The target is a PqqD family protein from Motilibacter, possibly a single domain of it.

Target sequence: MRIRSDGLAARSFDAETVVLDLEKSQYLTLNETGSLLYELLRQERTMDELVDAVVAEYNVDRVIAMRDVEAFVGSLREHGLLTGSDVLA

Starting nanobody, numbered sequentially along the chain: QVQLVESGGGLVQAEGSLRLSCLVSGDVSGFNNMGWYRQAPGKQREFVARIYSSGIKIYADSVRGRFTISKDNSKKTLYLQMGSLQPEDTAVYYCRLKTSRVYWGQGTQVTVSS

The two are predicted to dock like this:
């Protein structure tokens, strides 16, 4: 899975990210964890890779990290930002 | 039963500020997809802002930099902080919760005078 690159403009500020969605005339803000995951998802990633990154960065329990990553990916999917091999999973 | 009750609307002068609240009551499995919509007289209801439990916040471009959505899970309350208000922001503001169903509040009137 990865984030589509077309129609988005991203800017990072103080460990947060602002994303302009030109197709929907909308503007998104991502917190610190969301900014990490957004940057990783500029390339094709698996759920395990995303969870591993959250565990490594924040030293949290893997069950908690998996729940948070699943919620983030689910939000991206619902908003139509995902593409790649796992878009429908 | 799930109910949404908005509050915090009122009359305010242009460039003023208001904070809307939406109290969620009943048994909900989470506040994963909550948002604010608004409807001005004679217009269709339009999206204003959304917050996901993941921390993603989404805004219509028309409110960029002026409105901030937030929530307090312990109080089961969704907020909309509205700043730099303009007459064009005059509308009934509705709270929305999406689960397997969509729930709406009854709305709170915001009137911005020039």
């Amino acid at each position: 899975m990865r984030i589509r690159s077309d129609g988005l403009a991203a800017r990072s500020f103080d460990a947060e990210t602002v994303v302009l969605d030109l197709e929907k005339s909308q503007y998104l803000t991502l917190n610190e964890t969301g900014s990490l995951l957004y940057e990783l998802l500029r390339q094709e990633r698996t759920m395990d890779e995303l969870v591993d990154a959250v565990v490594a960065e924040y030293n949290v329990d893997r069950v908690i990290a998996m729940r948070d990553v699943e919620a983030f990916v689910g939000s991206l999917r619902e908003h139509g930002l995902l593409t790649g091999s796992d878009v429908l999973a | 039963q799930v109910q949404l009750v908005e509050s915090g609307g009122g009359l305010v002068q242009a460039e003023g500020s208001l904070r809307l609240s939406c109290l969620v009551s009943g048994d909900v499995s989470g506040f994963n997809n909550m948002g604010w919509y608004r409807q001005a007289p004679g217009k269709q209801r339009e999206f204003v802002a959304r917050i996901y439990s993941s921390g993603i916040k989404i805004y219509a471009d028309s409110v960029r930099g002026r409105f901030t959505i937030s929530k307090d899970n312990s109080k089961k309350t969704l907020y909309l902080q509205m700043g730099s208000l303009q007459p064009e922001d005059t509308a009934v503001y509705y709270c929305r919760l999406k689960t397997s169903r969509v729930y709406w509040g009854q709305g709170t009137q915001v009137t911005v005078s020039s």

All structures and changes in binding below were computed, and none was measured.

The first design, K57->T in CDR2, was predicted to weaken binding greatly. The nanobody's K57 had made a backbone-to-backbone hydrogen bond with T29, on a strand of the target, and the mutant had no reliable docked position. Threonine has the same backbone groups, so that contact does not explain the loss.

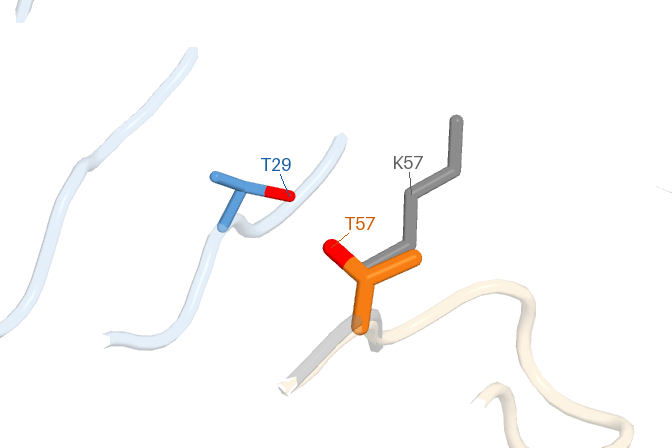
K57->T laid onto the earlier pose near target T29, with the old side chain gray, the new one orange and target residues blue. Throughout, dashed lines are the polar contacts of just the one model drawn; the description keeps to bonds found in a majority of the models.

S54->A, also in CDR2, brought a large predicted weakening of binding. The serine had rested against A71 and F72 on a target helix and hydrogen-bonded to S75. Alanine lacks the hydroxyl, and losing that bond with nothing to replace it may be why no convincing complex emerged.

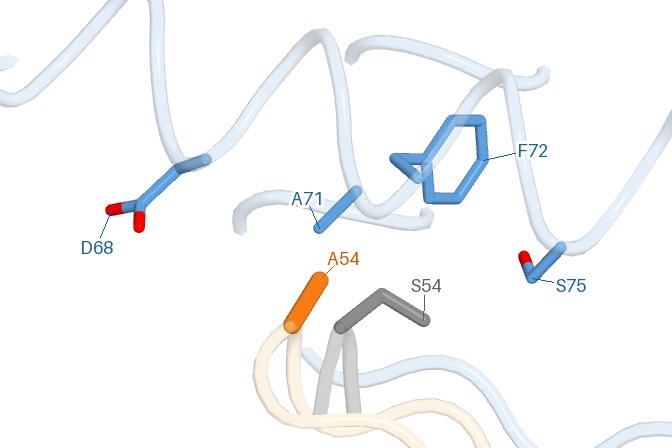
S54->A with target D68, A71, F72 and S75.

Swapping Y52->E in CDR2 was predicted to weaken binding. Where tyrosine had leaned on target S75, glutamate hydrogen-bonded to S75 and H79, but it also put a negative charge near the target's E78. Repulsion plausibly outweighed the new bonds. The nanobody's N33 lost its hydrogen bond to E78, its F47 left Q26, and its I56 traded L76 for L28.

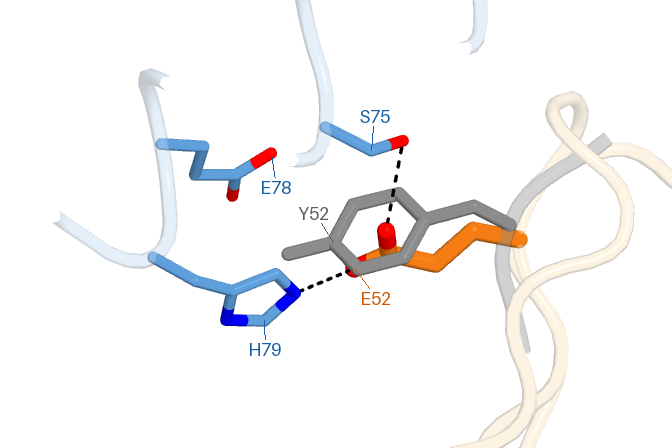
Y52->E with target S75, E78 and H79.

With K98->L in CDR3, predicted binding weakened sharply. The lysine had formed a salt bridge with target E78, which leucine cannot do, and the mutant could not be placed with confidence. This suggested that E78 benefited from a positive partner.

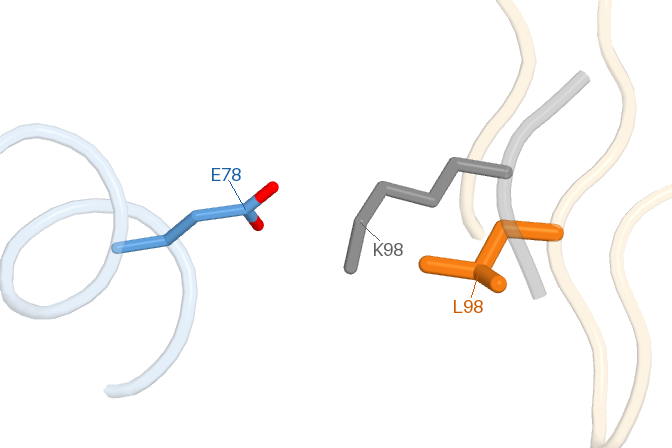
K98->L with target E78.

Y59->E in CDR2 was predicted to weaken binding severely. The nanobody's Y59 had both paired its backbone with target Y27 and packed against that residue. Glutamate could in principle keep the backbone bond, so the missing aromatic packing is the likelier reason that no dependable pose was found.

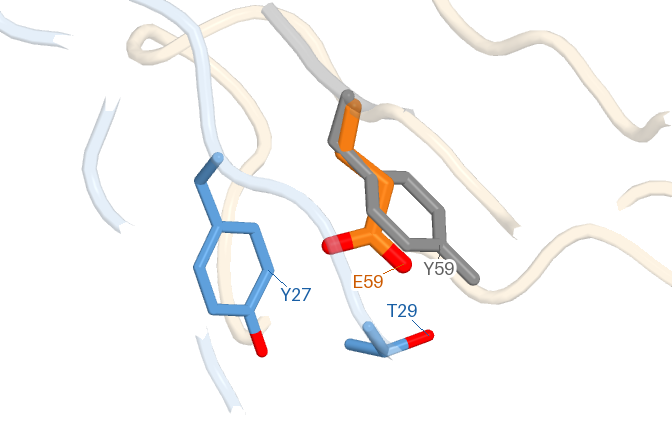
Y59->E laid onto the earlier pose, with target Y27 and T29.

The next design combined F31->Y, K57->L, T99->S and V102->D, and was predicted to weaken binding. L57 kept the backbone bond to target T29, while nanobody positions 31 (CDR1), 99 and 102 (CDR3) had no steady target contact before or after. Elsewhere, the K98 salt bridge to target E78 and the I56 contact with target L76 disappeared. Those losses could account for the result, but cannot be traced to any one mutation.

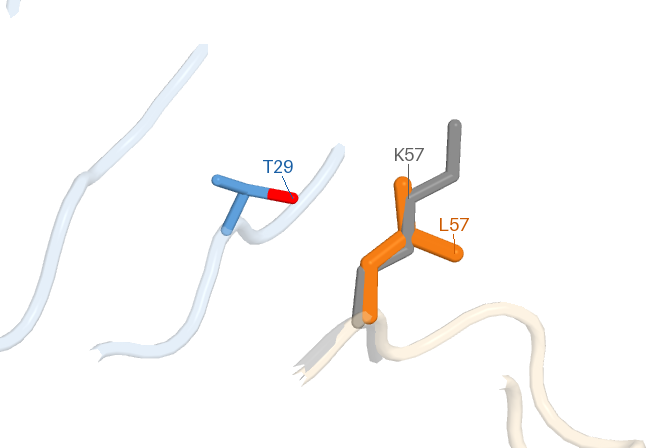
K57->L with target T29.

I56->M in CDR2 was predicted to strengthen binding, and it became the current lead. Isoleucine had touched target L30, F72 and L76, whereas methionine kept L30 and reached S75 and H79. A longer, unbranched hydrophobic side chain may fit more easily between the target's strand and helix.

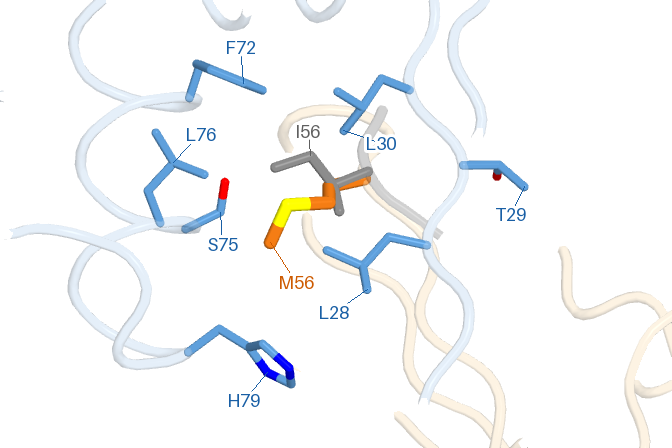
I56->M with target L28, T29, L30, F72, S75, L76 and H79.

On that background, Y52->H, S54->Y, K57->T and I58->N together were predicted to weaken binding greatly. In the current lead, Y52 lay against target S75, E78 and H79, and I58 against Q26, L28 and H79. The mutant gave no trustworthy pose. A bulky ring at 54 and a polar residue at 58 were both suspects, and K57->T had already been damaging alone.

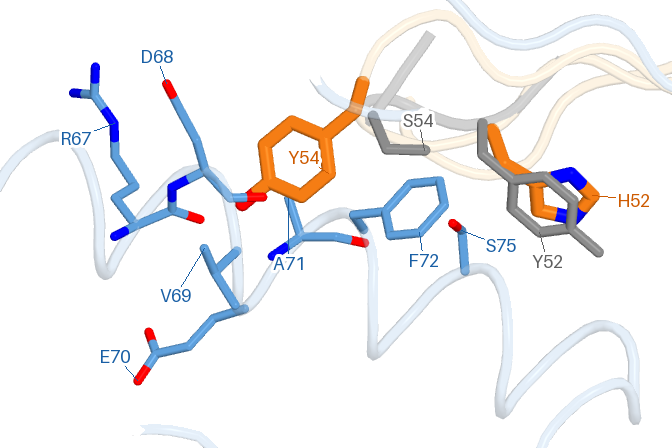
S54->Y and Y52->H laid onto the earlier pose, with target R67, D68, V69, E70, A71, F72 and S75.

For R50->N in CDR2, the prediction was weaker binding. Arginine had hydrogen-bonded to target H79, which the shorter asparagine only grazed. The neighbors rearranged: F47 met target H79, Y52 went from packing on target E78 to hydrogen-bonding with it, and the S54 backbone bonded to target N31. However, S54 lost its contact with A71 and its bond to S75, so the cost may have come partly from unsettling this loop.

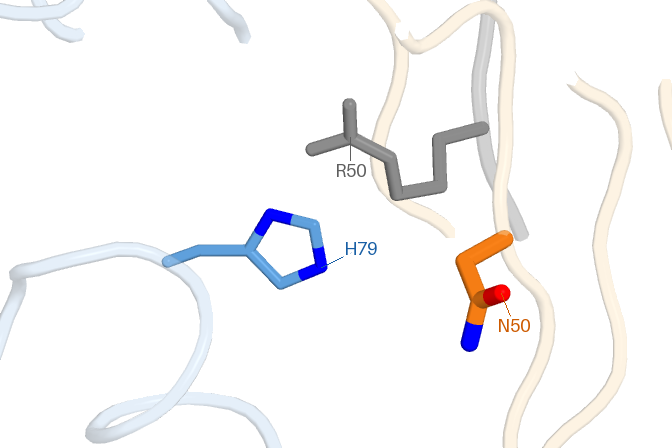
R50->N with target H79.

A design carrying S54->G, G55->K, M56->H and K57->H was predicted to weaken binding drastically, and it had no credible docked arrangement. It put a long side chain where G55 had brushed target T29 and N31, and a polar ring where M56 had lain against target L30, S75 and H79. Either could have disrupted the fit, although the four mutations could not be separated.

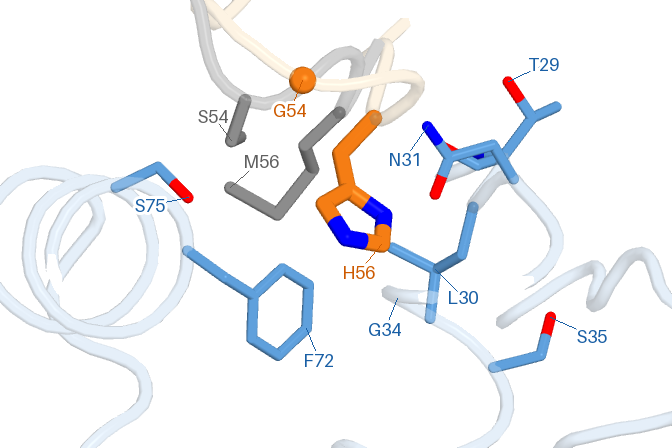
M56->H and S54->G laid onto the earlier pose, with target T29, L30, N31, G34, S35, F72 and S75.

The combination of Y52->N, S54->G, K57->Q and V102->D was predicted to strengthen binding, and all four were carried into the new current lead. The pose shifted. N52 packed against target A71 and supplied a hydrogen bond to S75, as S54 had done before. G54 lightly touched target N31, T33, G34, L37, D68, A71 and F72. Q57 kept the backbone bond to target T29 and added another hydrogen bond to it, while D102 made no steady contact.

Elsewhere, the nanobody's R50 gained a salt bridge with E78, and both R50 and F47 packed against H79. Its N33 lost the bond to E78, and M56 left H79. Smaller residues at 52 and 54 may have let the loop settle closer, but no single mutation can take the credit.

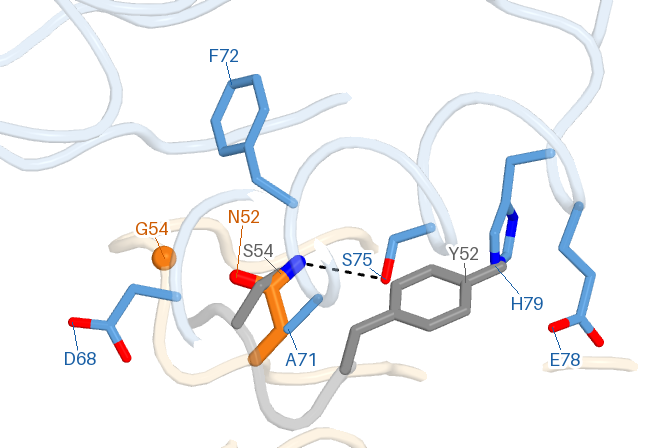
S54->G and Y52->N with target D68, A71, F72, S75, E78 and H79.

G54->D was then predicted to weaken binding heavily, with no reliable complex found. The glycine sat in close quarters that included the target's acidic D68 and aromatic F72. Aspartate probably brought both crowding and an unwelcome charge.

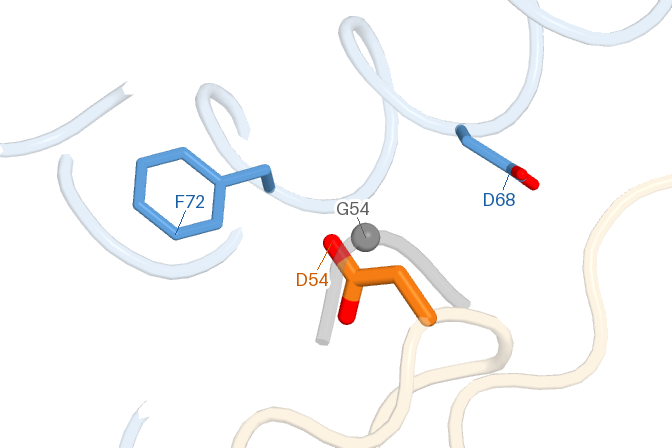
G54->D with target D68 and F72.

R50->K left predicted binding essentially unchanged, and the current lead was kept. Lysine reproduced arginine's salt bridge to target E78 and its hydrogen bond and packing with H79, as might be expected of another long, positive side chain. A backbone bond from the nanobody's G65 to target Y27 was lost at no evident cost.

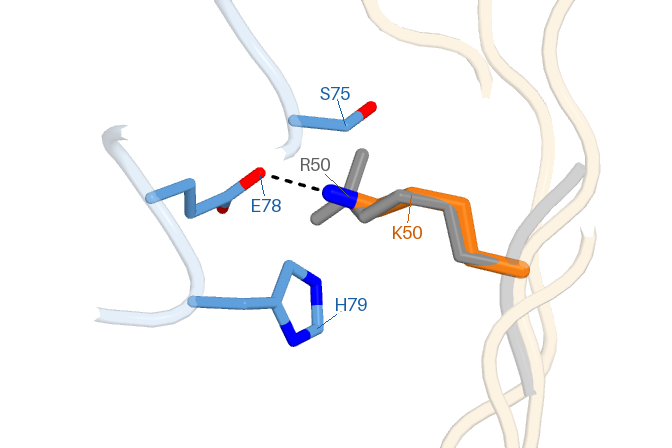
R50->K with target S75, E78 and H79.

Restoring serine with G54->S was predicted to weaken binding greatly. S54 packed against target D68 and F72 and made a backbone hydrogen bond to N31, but the neighboring G55 lost its own backbone bond to N31. Serine had been tolerated in the original pose, so the shifted loop apparently needed glycine's small size or backbone flexibility.

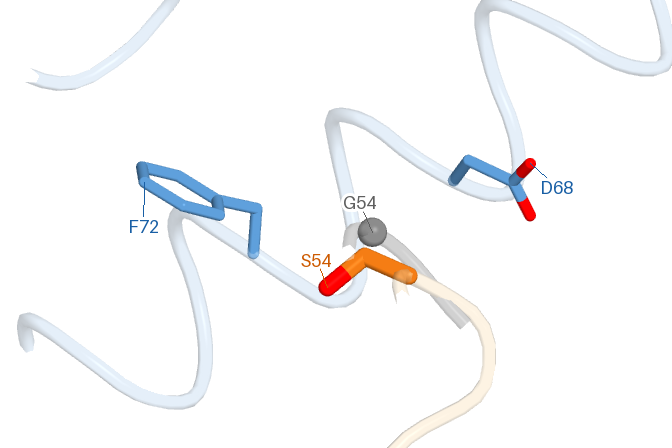
G54->S with target D68 and F72.

Another large predicted weakening came with N52->Y, G54->S, M56->I and Q57->T, for which no confident placement was obtained. The design removed the side chains of N52, which bonded to target S75, and M56, which by now touched target L28, L30, F72 and L76. It also replaced Q57, the partner of target T29. G54->S had been very costly alone and might have been enough to explain the result.

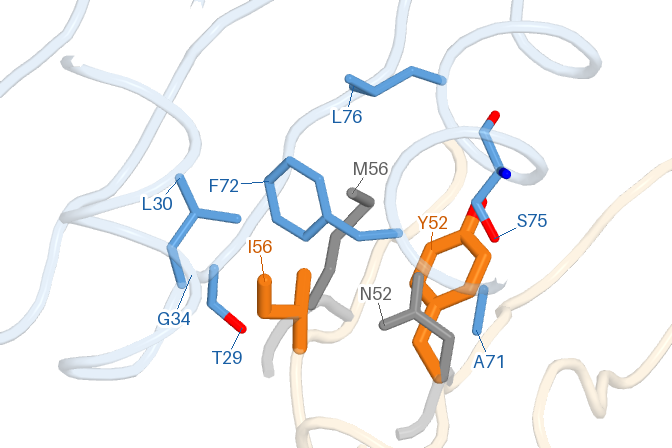
M56->I and N52->Y laid onto the earlier pose, with target T29, L30, G34, A71, F72, S75 and L76.

Tried again on the current lead, R50->N was predicted to strengthen binding, and it was kept. Asparagine retained the packing against target H79 but gave up arginine's hydrogen bond to H79 and its salt bridge to E78, so these contacts do not explain the gain. The same mutation had weakened predicted binding when the nanobody still had Y52 and S54, which suggests that the preference at 50 depended on the surrounding loop and pose.

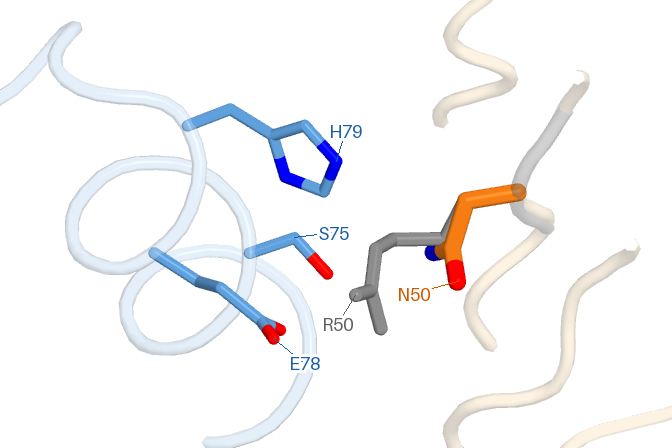
R50->N with target S75, E78 and H79.

That design was the best overall, with a confidently modeled interface and far stronger predicted binding than the start. It carried R50->N, Y52->N, S54->G, I56->M, K57->Q and V102->D.

Final sequence: QVQLVESGGGLVQAEGSLRLSCLVSGDVSGFNNMGWYRQAPGKQREFVANINSGGMQIYADSVRGRFTISKDNSKKTLYLQMGSLQPEDTAVYYCRLKTSRDYWGQGTQVTVSS

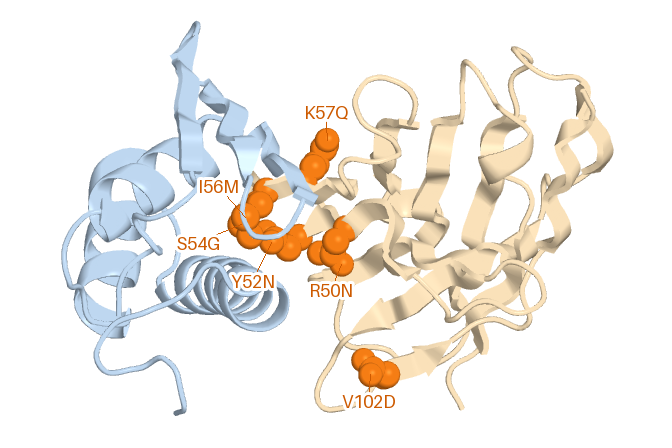
The final complex, with the target pale blue, the nanobody pale orange and the side chains that differ from the start as orange spheres.

For this target, the predictions favored a binder that pairs its backbone with the exposed strand, here through nanobody Q57, Y59 and D61 against target T29, Y27 and S25. They favored an aromatic residue at 59, which packed on target Y27 along with framework R64. Between strand and helix, they favored hydrophobic side chains: a flexible methionine at 56 against target L28, L30, F72, S75 and L76, with I58 against Q26, L28 and H79.

Along the helices, the preferred final arrangement used compact residues. Nanobody N50 packed beside F47 on target H79, and N52 hydrogen-bonded to S75. The glycines at 54 and 55 made backbone bonds to target G34 and N31, while nanobody N32 and S53 bonded to target R67 and D68. Target E78 appeared to prefer a positive partner, supplied by K98 at the start and by R96 of CDR3 in the final model.

The predictions argued against acidic residues at binder positions 52, 54 and 59, threonine at 57, leucine at 98 in the starting pose, and even a small side chain at 54 once the loop had shifted. They also favored retesting position 50 whenever its neighbors change.